# Shaping a minibinder for a VRR-NUC domain-containing protein

The target is a VRR-NUC domain-containing protein, possibly just one domain of it: MPPRLTDHERRLRTITEAAWQSKVQQLLTVYGWRWFHAPNNRPGRGGYVQNIKAGYPDITAVRGNRTIYAELKTETGKTTEDQDAWLEDLANAGHETYVWRPRDIDDVIAILSSQWKPAKAA

The starting design is a helical minibinder of 63 residues: RSWEGYLALLLATNPAVAAFVRDFPEIMRAGRATPEKKRAFNNLLRDRVEEFRIRVEERERRQ

Folding the sequences together gives this model.
């Protein structure tokens, strides 16, 4: 028998990628990150995306000396091989890389707030 | 249990949410206070409290 979902788990699974993206962008805004979301340029069957490499991360964000690349997924969504390869190469180049799902929101908050320094921090 | 009660319990048990609440007044003072920041903070906190309430009530129902 499959395990039962809690009400919490069921609610997480209802969160669309667009809604999750909006929450992450709100967090980026709150914590003063300059961010960019790669265009949602998904080809139809048989089409090309000529300006976006396959698997390029959804989010690029910078603040101070930190640069973050993050892939955003729904609760049950999986990364592709191309997405994994991009994140691995970026991590090897020394950048922070993440895959974030709605269940990760506390981690996202901790990561985005880490080393946050107002102009007059002591 | 009230909304405020759930918020208080969430802050006491979740360091990430506690930090989020602690940092926001300083963020508003140190930079530009915009309606977007206030709205983002409120939306994010409301969602976290509601998710926490559901988890607490589910746990209490199951004992």
């Amino acid at each position: 028998m499959p395990p039962r979902l809690t009400d919490h788990e069921r609610r997480l699974r209802t969160i669309t990628e667009a809604a999750w993206q909006s929450k992450v962008q709100q967090l980026l805004t709150v914590y003063g990150w300059r961010w960019f979301h790669a265009p949602n340029n998904r080809p139809g069957r048989g089409g090309y995306v000529q300006n976006i490499k396959a698997g390029y991360p959804d989010i690029t964000a910078v603040r101070g000396n930190r640069t973050i690349y993050a892939e955003l997924k729904t609760e049950t969504g999986k990364t592709t091989e191309d997405q994994d390869a991009w994140l691995e190469d970026l991590a090897n180049a020394g950048h922070e890389t993440y895959v974030w799902r709605p269940r990760d929101i506390d981690d996202v908050i901790a990561i985005l707030s880490s080393q946050w320094k107002p102009a007059k921090a002591a | 249990r009230s909304w405020e009660g759930y918020l208080a319990l969430l802050l006491a048990t979740n360091p990430a949410v506690a930090a989020f609440v602690r940092d926001f007044p300083e963020i508003m003072r140190a930079g530009r206070a915009t309606p977007e920041k206030k709205r983002a903070f409120n939306n994010l906190l409301r969602d976290r409290v509601e998710e926490f309430r559901i988890r607490v009530e589910e746990r209490e129902r199951r004992q």

The binder meets the target mainly through its second and third helices. Helix 2 faces target Y31, I109 and W116, among others. Helix 3 runs from target T29 and Q26, past K23, I105 and D106, to D7, H8 and R11.

All structures and binding effects here are model predictions, and experiments might show something different. Each variant is built on and compared with the current lead, the best design so far. Mutations are always in the binder.

## Helix 2 and the target's nonpolar patch

Q: Binder F20 rests against target L27, Y31 and I109. What does F20Y do?

A: The variant ranks about the same, so the starting design remains the current lead. Tyrosine keeps target L27 and Y31 but loses I109. The site seems to tolerate the added hydroxyl without gaining from it.

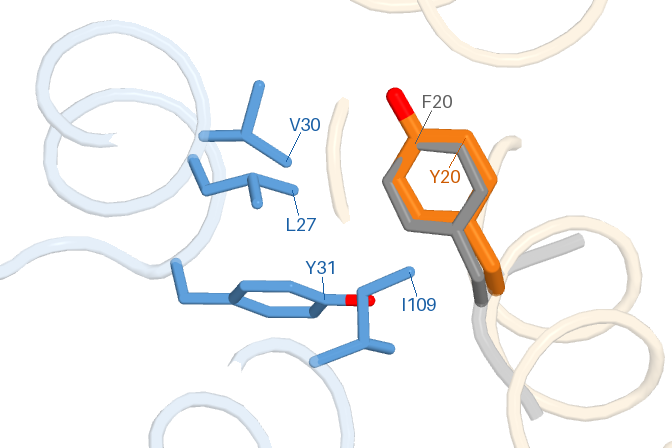
F20Y near target L27, V30, Y31 and I109, with the old side chain gray, the new one orange and target residues blue. Throughout, dashed lines are the polar contacts of just the one model drawn; the text goes by what most predictions agree on, which may be fewer bonds.

Q: Binder D23 grazes target Y31, S113 and W116, while R48 lies against I105 and forms a salt bridge with D106. How does D23V/R48N fare?

A: It ranks worse and cannot be placed reliably on the target. Asparagine lacks arginine's reach and charge, which may matter, but the two mutations cannot be judged separately.

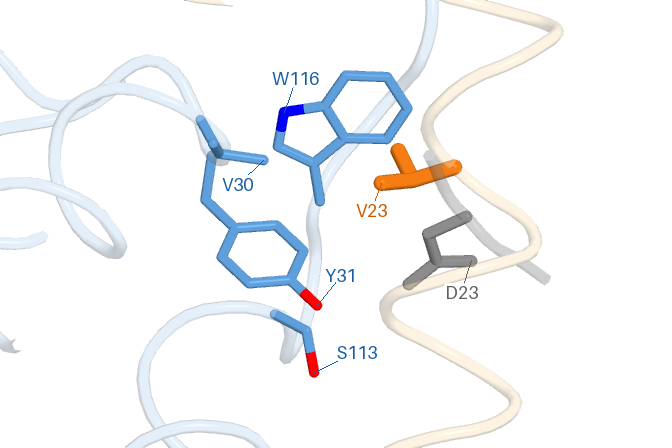
D23V beside target V30, Y31, S113 and W116.

## Helix 3 and the target's charged residues

Q: Binder W3, in helix 1, has no lasting target contact, and I54 touches target D7 and R11. What comes of W3F/I54L?

A: The pair is predicted to bind better and becomes the current lead. F3 stays clear of the target, L54 keeps only R11, and binder E51 gains a salt bridge with R11. That bridge may explain the gain, though neither mutation can be credited alone.

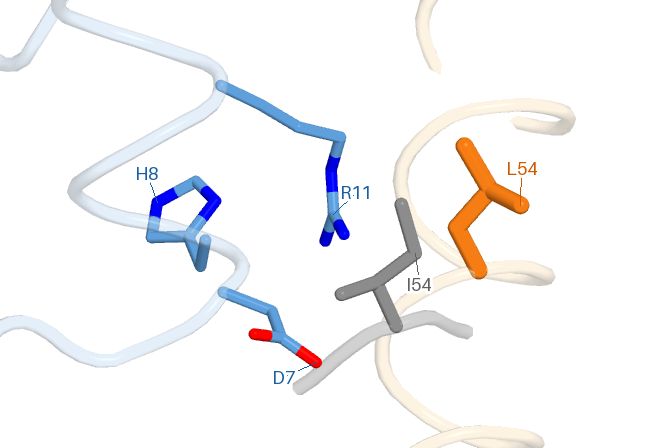
I54L with target D7, H8 and R11.

Q: Binder E58 forms a salt bridge with target R11 and a hydrogen bond to the backbone of D7, but it also sits against D7's negative side chain. What happens with E58R?

A: Computed binding goes down, and the binder's position becomes uncertain. Arginine could complement target D7, but it would also repel R11. Pairing with R11 probably matters more.

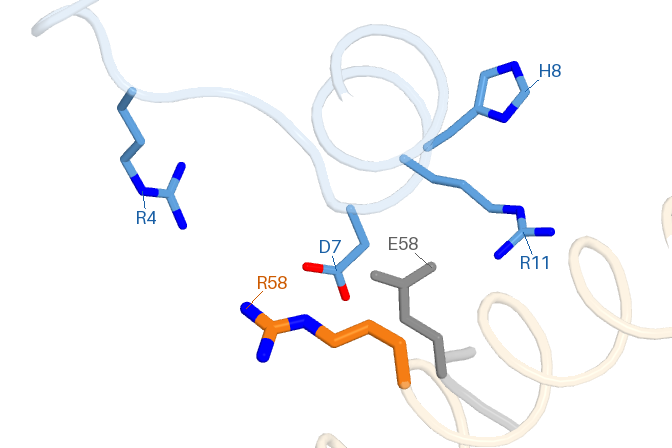
E58R among target R4, D7, H8 and R11.

Q: Binder D47 makes a salt bridge with target K23. Does D47E change anything?

A: The ranking holds about level, and the current lead stays. Glutamate keeps the bridge, while binder N43 loses its hydrogen bond to target Q26. Either acid appears able to reach the flexible lysine.

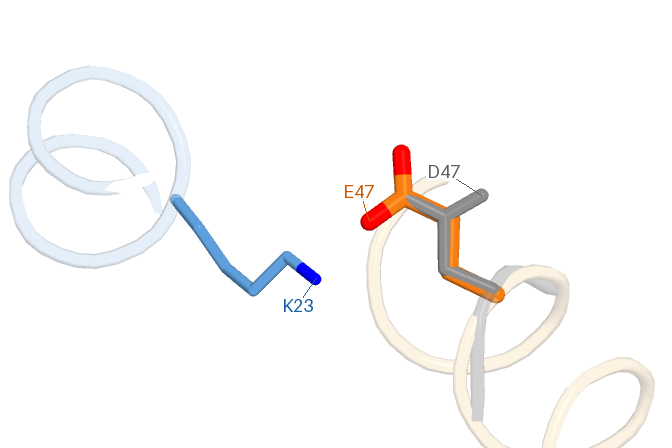
D47E opposite target K23.

## The middle of the interface

Q: Binder F20 now touches target L27, V30 and Y31, binder L44 sits against target K23, Q26 and L27, and binder R61 just brushes target D7. What about F20W/L44S/R61Q?

A: It ranks far worse, with no dependable bound arrangement. Tryptophan may crowd its site and serine may leave a hollow where leucine was, but neither effect is isolated.

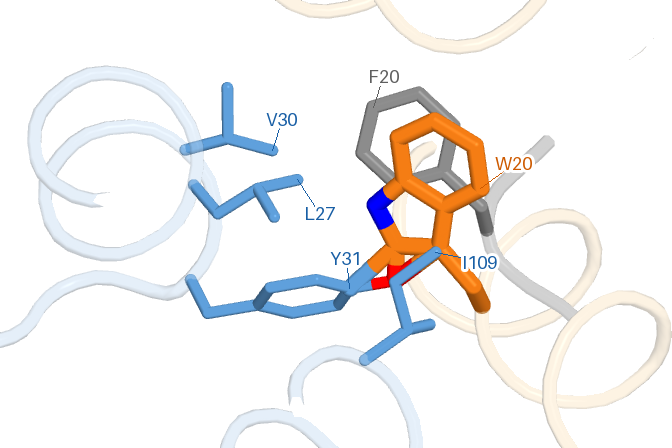
F20W with target L27, V30, Y31 and I109.

Q: Binder F24 leans on target V30, F41 only skims it, and R48 contacts target I105 and D106. Where does F24Y/F41Q/R48T land?

A: Far behind in the prediction, and without a clear binding geometry. Threonine is short for the span arginine covered, and replacing F41 with polar glutamine could weaken the binder's own core. Any of the three might be responsible.

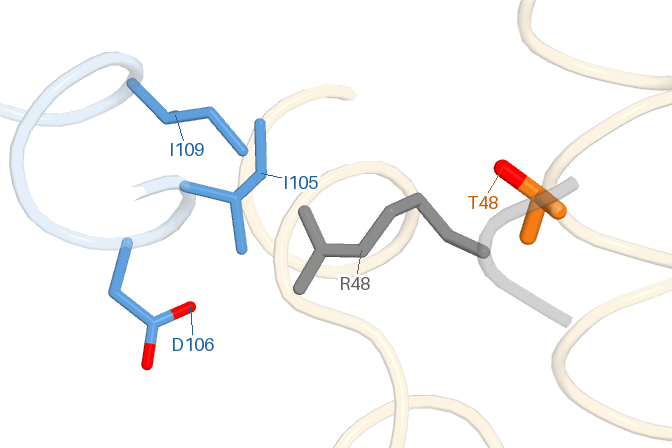
R48T facing target I105, D106 and I109.

Q: Binder D23 lightly touches target S113, I27 meets target Y31 and W116, and L44 covers target K23, Q26 and L27. How does D23R/I27V/L44A compare?

A: Computed binding drops sharply, and the complex is too uncertain to read contacts from. Two nonpolar side chains shrink together, which plausibly loosens the fit, though D23R could also contribute.

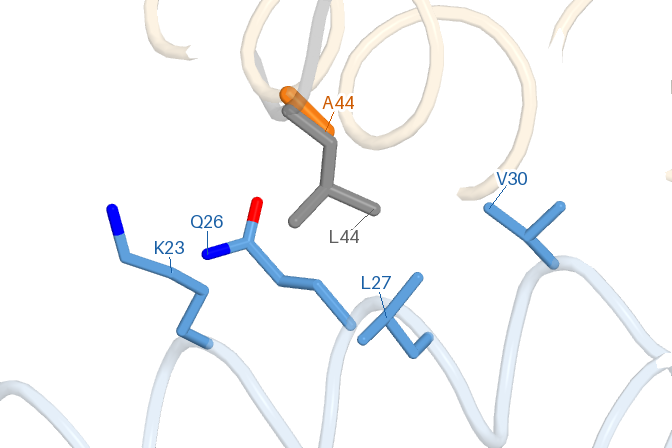
L44A near target K23, Q26, L27 and V30, with the variant laid onto the earlier design's pose.

Q: Binder N14, in a loop, hydrogen-bonds to target D106, and N43 does the same with Q26, next to L44's contacts with target K23, Q26 and L27. What follows from N14A/N43S/L44N?

A: The variant is predicted to bind far worse, with no trustworthy placement. Every variant replacing L44 has fallen steeply, which suggests a need for nonpolar bulk there, although each carries other mutations too.

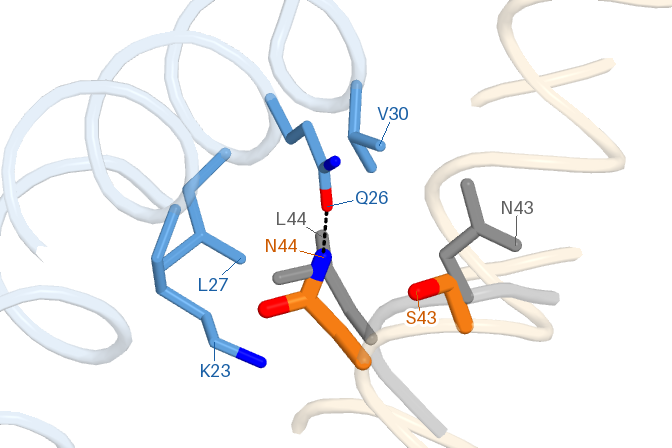
L44N and N43S beside target K23, Q26, L27 and V30.

Q: Binder R48 lies along target I105 and pairs its charge with D106. What is the effect of R48F?

A: It ranks far better and becomes the current lead. Phenylalanine nestles against target I105 and I109. The bridge to D106 is gone, as is the one from binder D47 to target K23. Covering two isoleucines with an aromatic ring is apparently worth more than those charge pairs. Small, polar asparagine and threonine could offer no such cover.

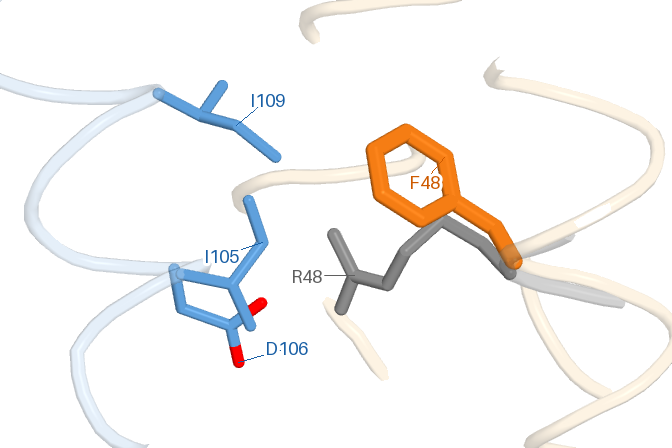
R48F with target I105, D106 and I109.

## The rim around target T29, V30 and W116

Q: Binder D23 grazes target Y31 and W116, E36 rests on T29, and E58 engages D7 and R11. How does D23S/E36Y/E58Q do?

A: It comes out behind in the prediction. S23 still only grazes its neighbors, Y36 scarcely reaches target T29, and Q58 touches D7 without the hydrogen bond or the R11 bridge. Binder F41 gains contact with target V30, while F24 loses it and K37 leaves T29. The missing bridge fits the E58R result but may be only part of the cause.

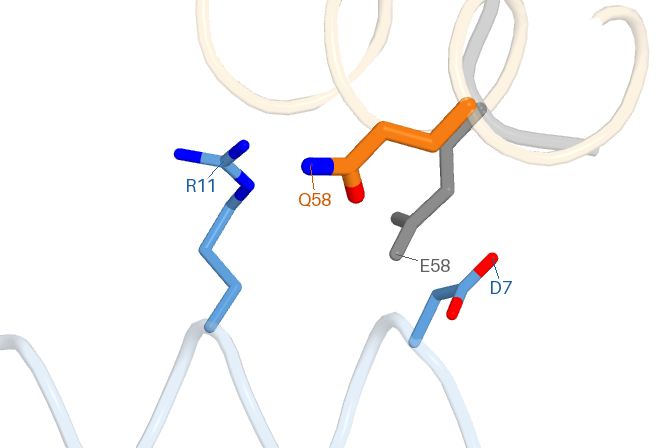
E58Q near target D7 and R11, with the old binder laid onto the new pose.

Q: Binder K37 lies against target T29. What does K37D bring?

A: A large fall in computed binding. Aspartate makes only glancing contact with target T29 and V30, although binder D23 gains a hydrogen bond and closer contact with Y31. Lysine's long carbon chain probably suits this surface better than a short acid, and its positive charge may also count.

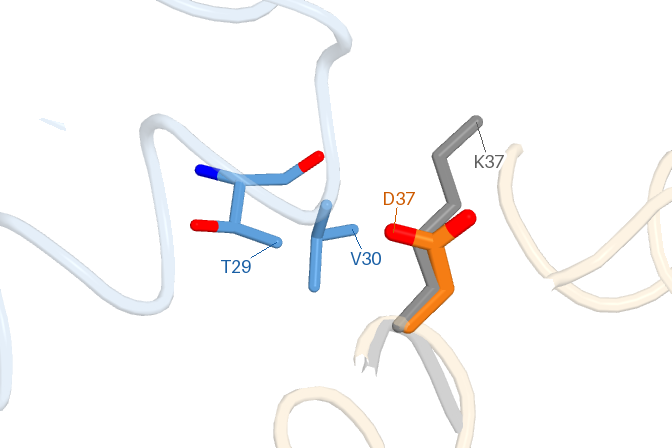
K37D beside target T29 and V30.

Q: Binder V17 skims target D106 and I109, I27 touches V30, Y31 and W116, and K37 meets T29. What is the result of V17M/I27L/K37T?

A: It ranks worse. M17 reaches target I109, binder L27 keeps target V30 and Y31 but not W116, and T37 hardly touches T29 or V30. Shortening residue 37 is a plausible cause, given K37D, but is not isolated here.

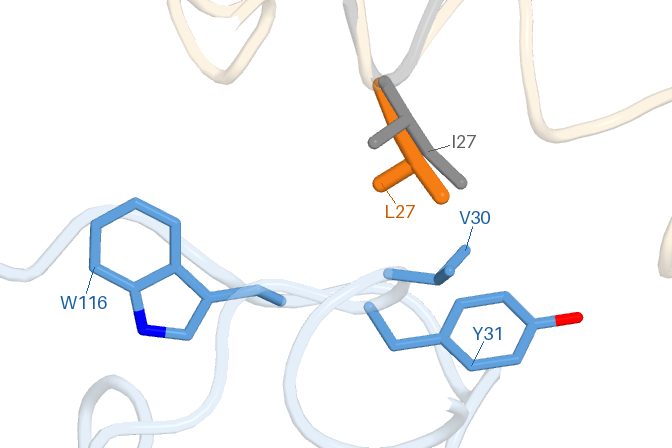
I27L with target V30, Y31 and W116.

Q: Binder A18 and P25 make no persistent target contact, and I27 touches target V30, Y31 and W116. How does A18R/P25A/I27L turn out?

A: It is predicted to bind far better and takes over as the current lead. R18 and A25 stay off the target, and binder L27 rests only on W116. Binder D23 now lies against target Y31 and hydrogen-bonds to it, while K37 gains V30 and F24 loses it.

Removing proline may let helix 2 settle differently, but the contacts do not clearly explain so large a gain. I27L also appears in the previous, weaker variant, so it cannot simply take the credit.

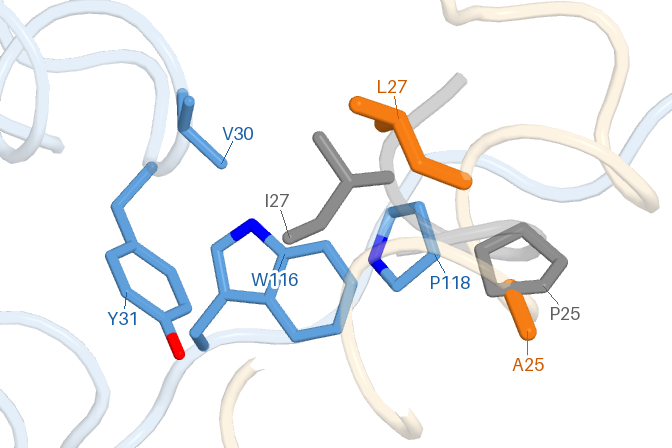
I27L and P25A near target V30, Y31, W116 and P118.

## The two ends of helix 3

Q: Binder A25 is away from the target, and L54 rests on target R11. What does A25V/L54E do?

A: Computed binding is essentially unchanged, and the current lead stays. V25 remains out of contact, and E54 touches target R11 without forming a salt bridge. Binder E51 loses its bridge to R11 and its hydrogen bond to H8, so those links may be dispensable or compensated here.

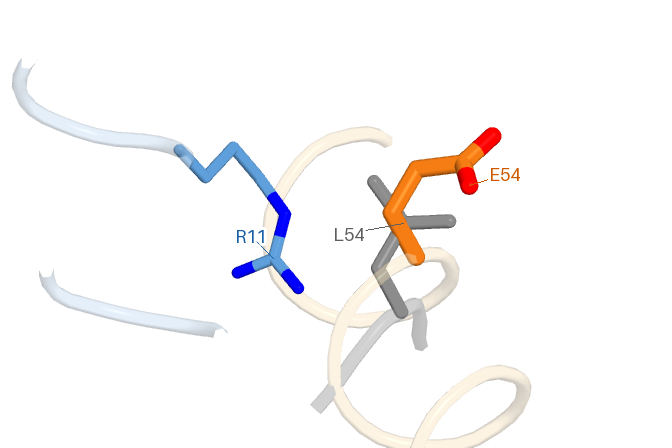
L54E next to target R11.

Q: Binder A19 brushes target Y31, D47 now only grazes K23, and R55 lies on H8. How does A19Y/D47E/R55S rank?

A: About even with the current lead, which is kept. Y19 still only brushes target Y31, and S55 leaves H8 for a faint contact with R11. Binder E47 and E51 both form salt bridges with target K23, with E51 giving up its polar links to H8 and R11, and binder E26 gains contact with target P118. Gains and losses seem to cancel.

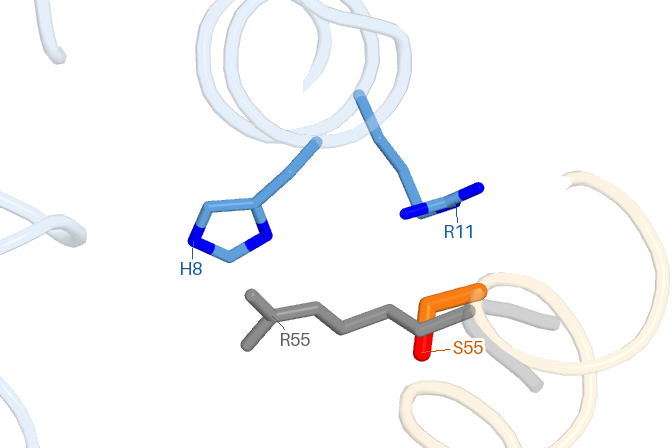
R55S with target H8 and R11.

Q: Binder D23 hydrogen-bonds to target Y31 and lies against it and W116, while K37 spans target T29 and V30. What happens with D23G/K37Y?

A: It comes out far behind in the prediction. G23 only skims target W116 and P118. Y37 touches target V30 and hydrogen-bonds to its backbone, but loses T29. Further off, binder A16 loses target D106, binder F20 loses target L27, and binder L44 trades target K23 for V30. The binder seems to shift, perhaps because glycine loosens helix 2 or tyrosine fits differently from lysine.

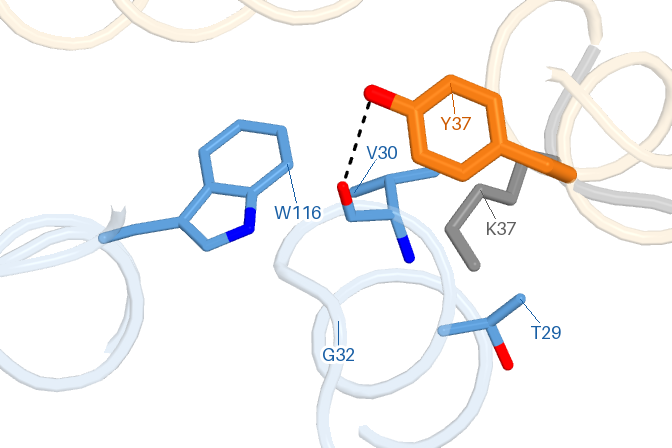
K37Y among target T29, V30, G32 and W116.

## What this target wants from a binder

The best design overall carries W3F/A18R/P25A/I27L/R48F/I54L. It ranks far better than the start, and its interface is predicted with confidence.

Its sequence is: RSFEGYLALLLATNPAVRAFVRDFAELMRAGRATPEKKRAFNNLLRDFVEEFRLRVEERERRQ

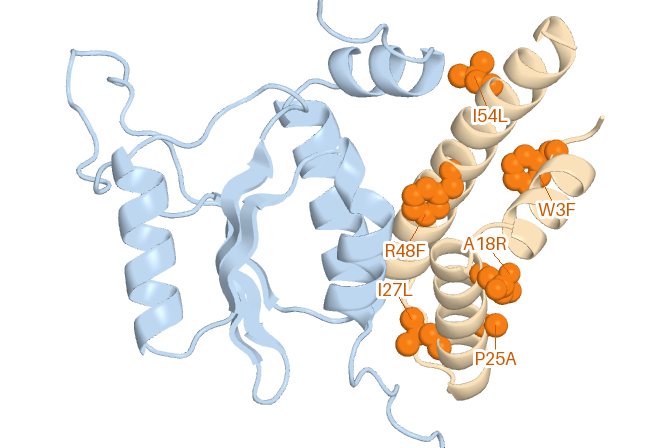
The final complex, with the target pale blue, the binder pale orange and side chains that differ from the start as orange spheres.

The predictions favor a nonpolar center. The clearest gain from one mutation is phenylalanine at binder position 48, covering target I105 and I109. Binder position 20 accepts phenylalanine or tyrosine against target L27 and Y31, and L44 lies across target K23, Q26 and L27.

At the rim, they favor keeping binder K37 along target T29 and V30, D23 hydrogen-bonded to target Y31, and a nonpolar residue at binder position 27 against target W116. Near the end of helix 3, they favor acidic E58 paired with target R11. Binder positions 47, 54 and 55 appear more forgiving.

The clearest things to avoid are aspartate at binder position 37 and arginine at 58, each unfavorable on its own. Small or polar residues at 44 or 48, tryptophan at 20, and other replacements for D23 or K37 also look unfavorable, though that evidence comes only from combined mutations.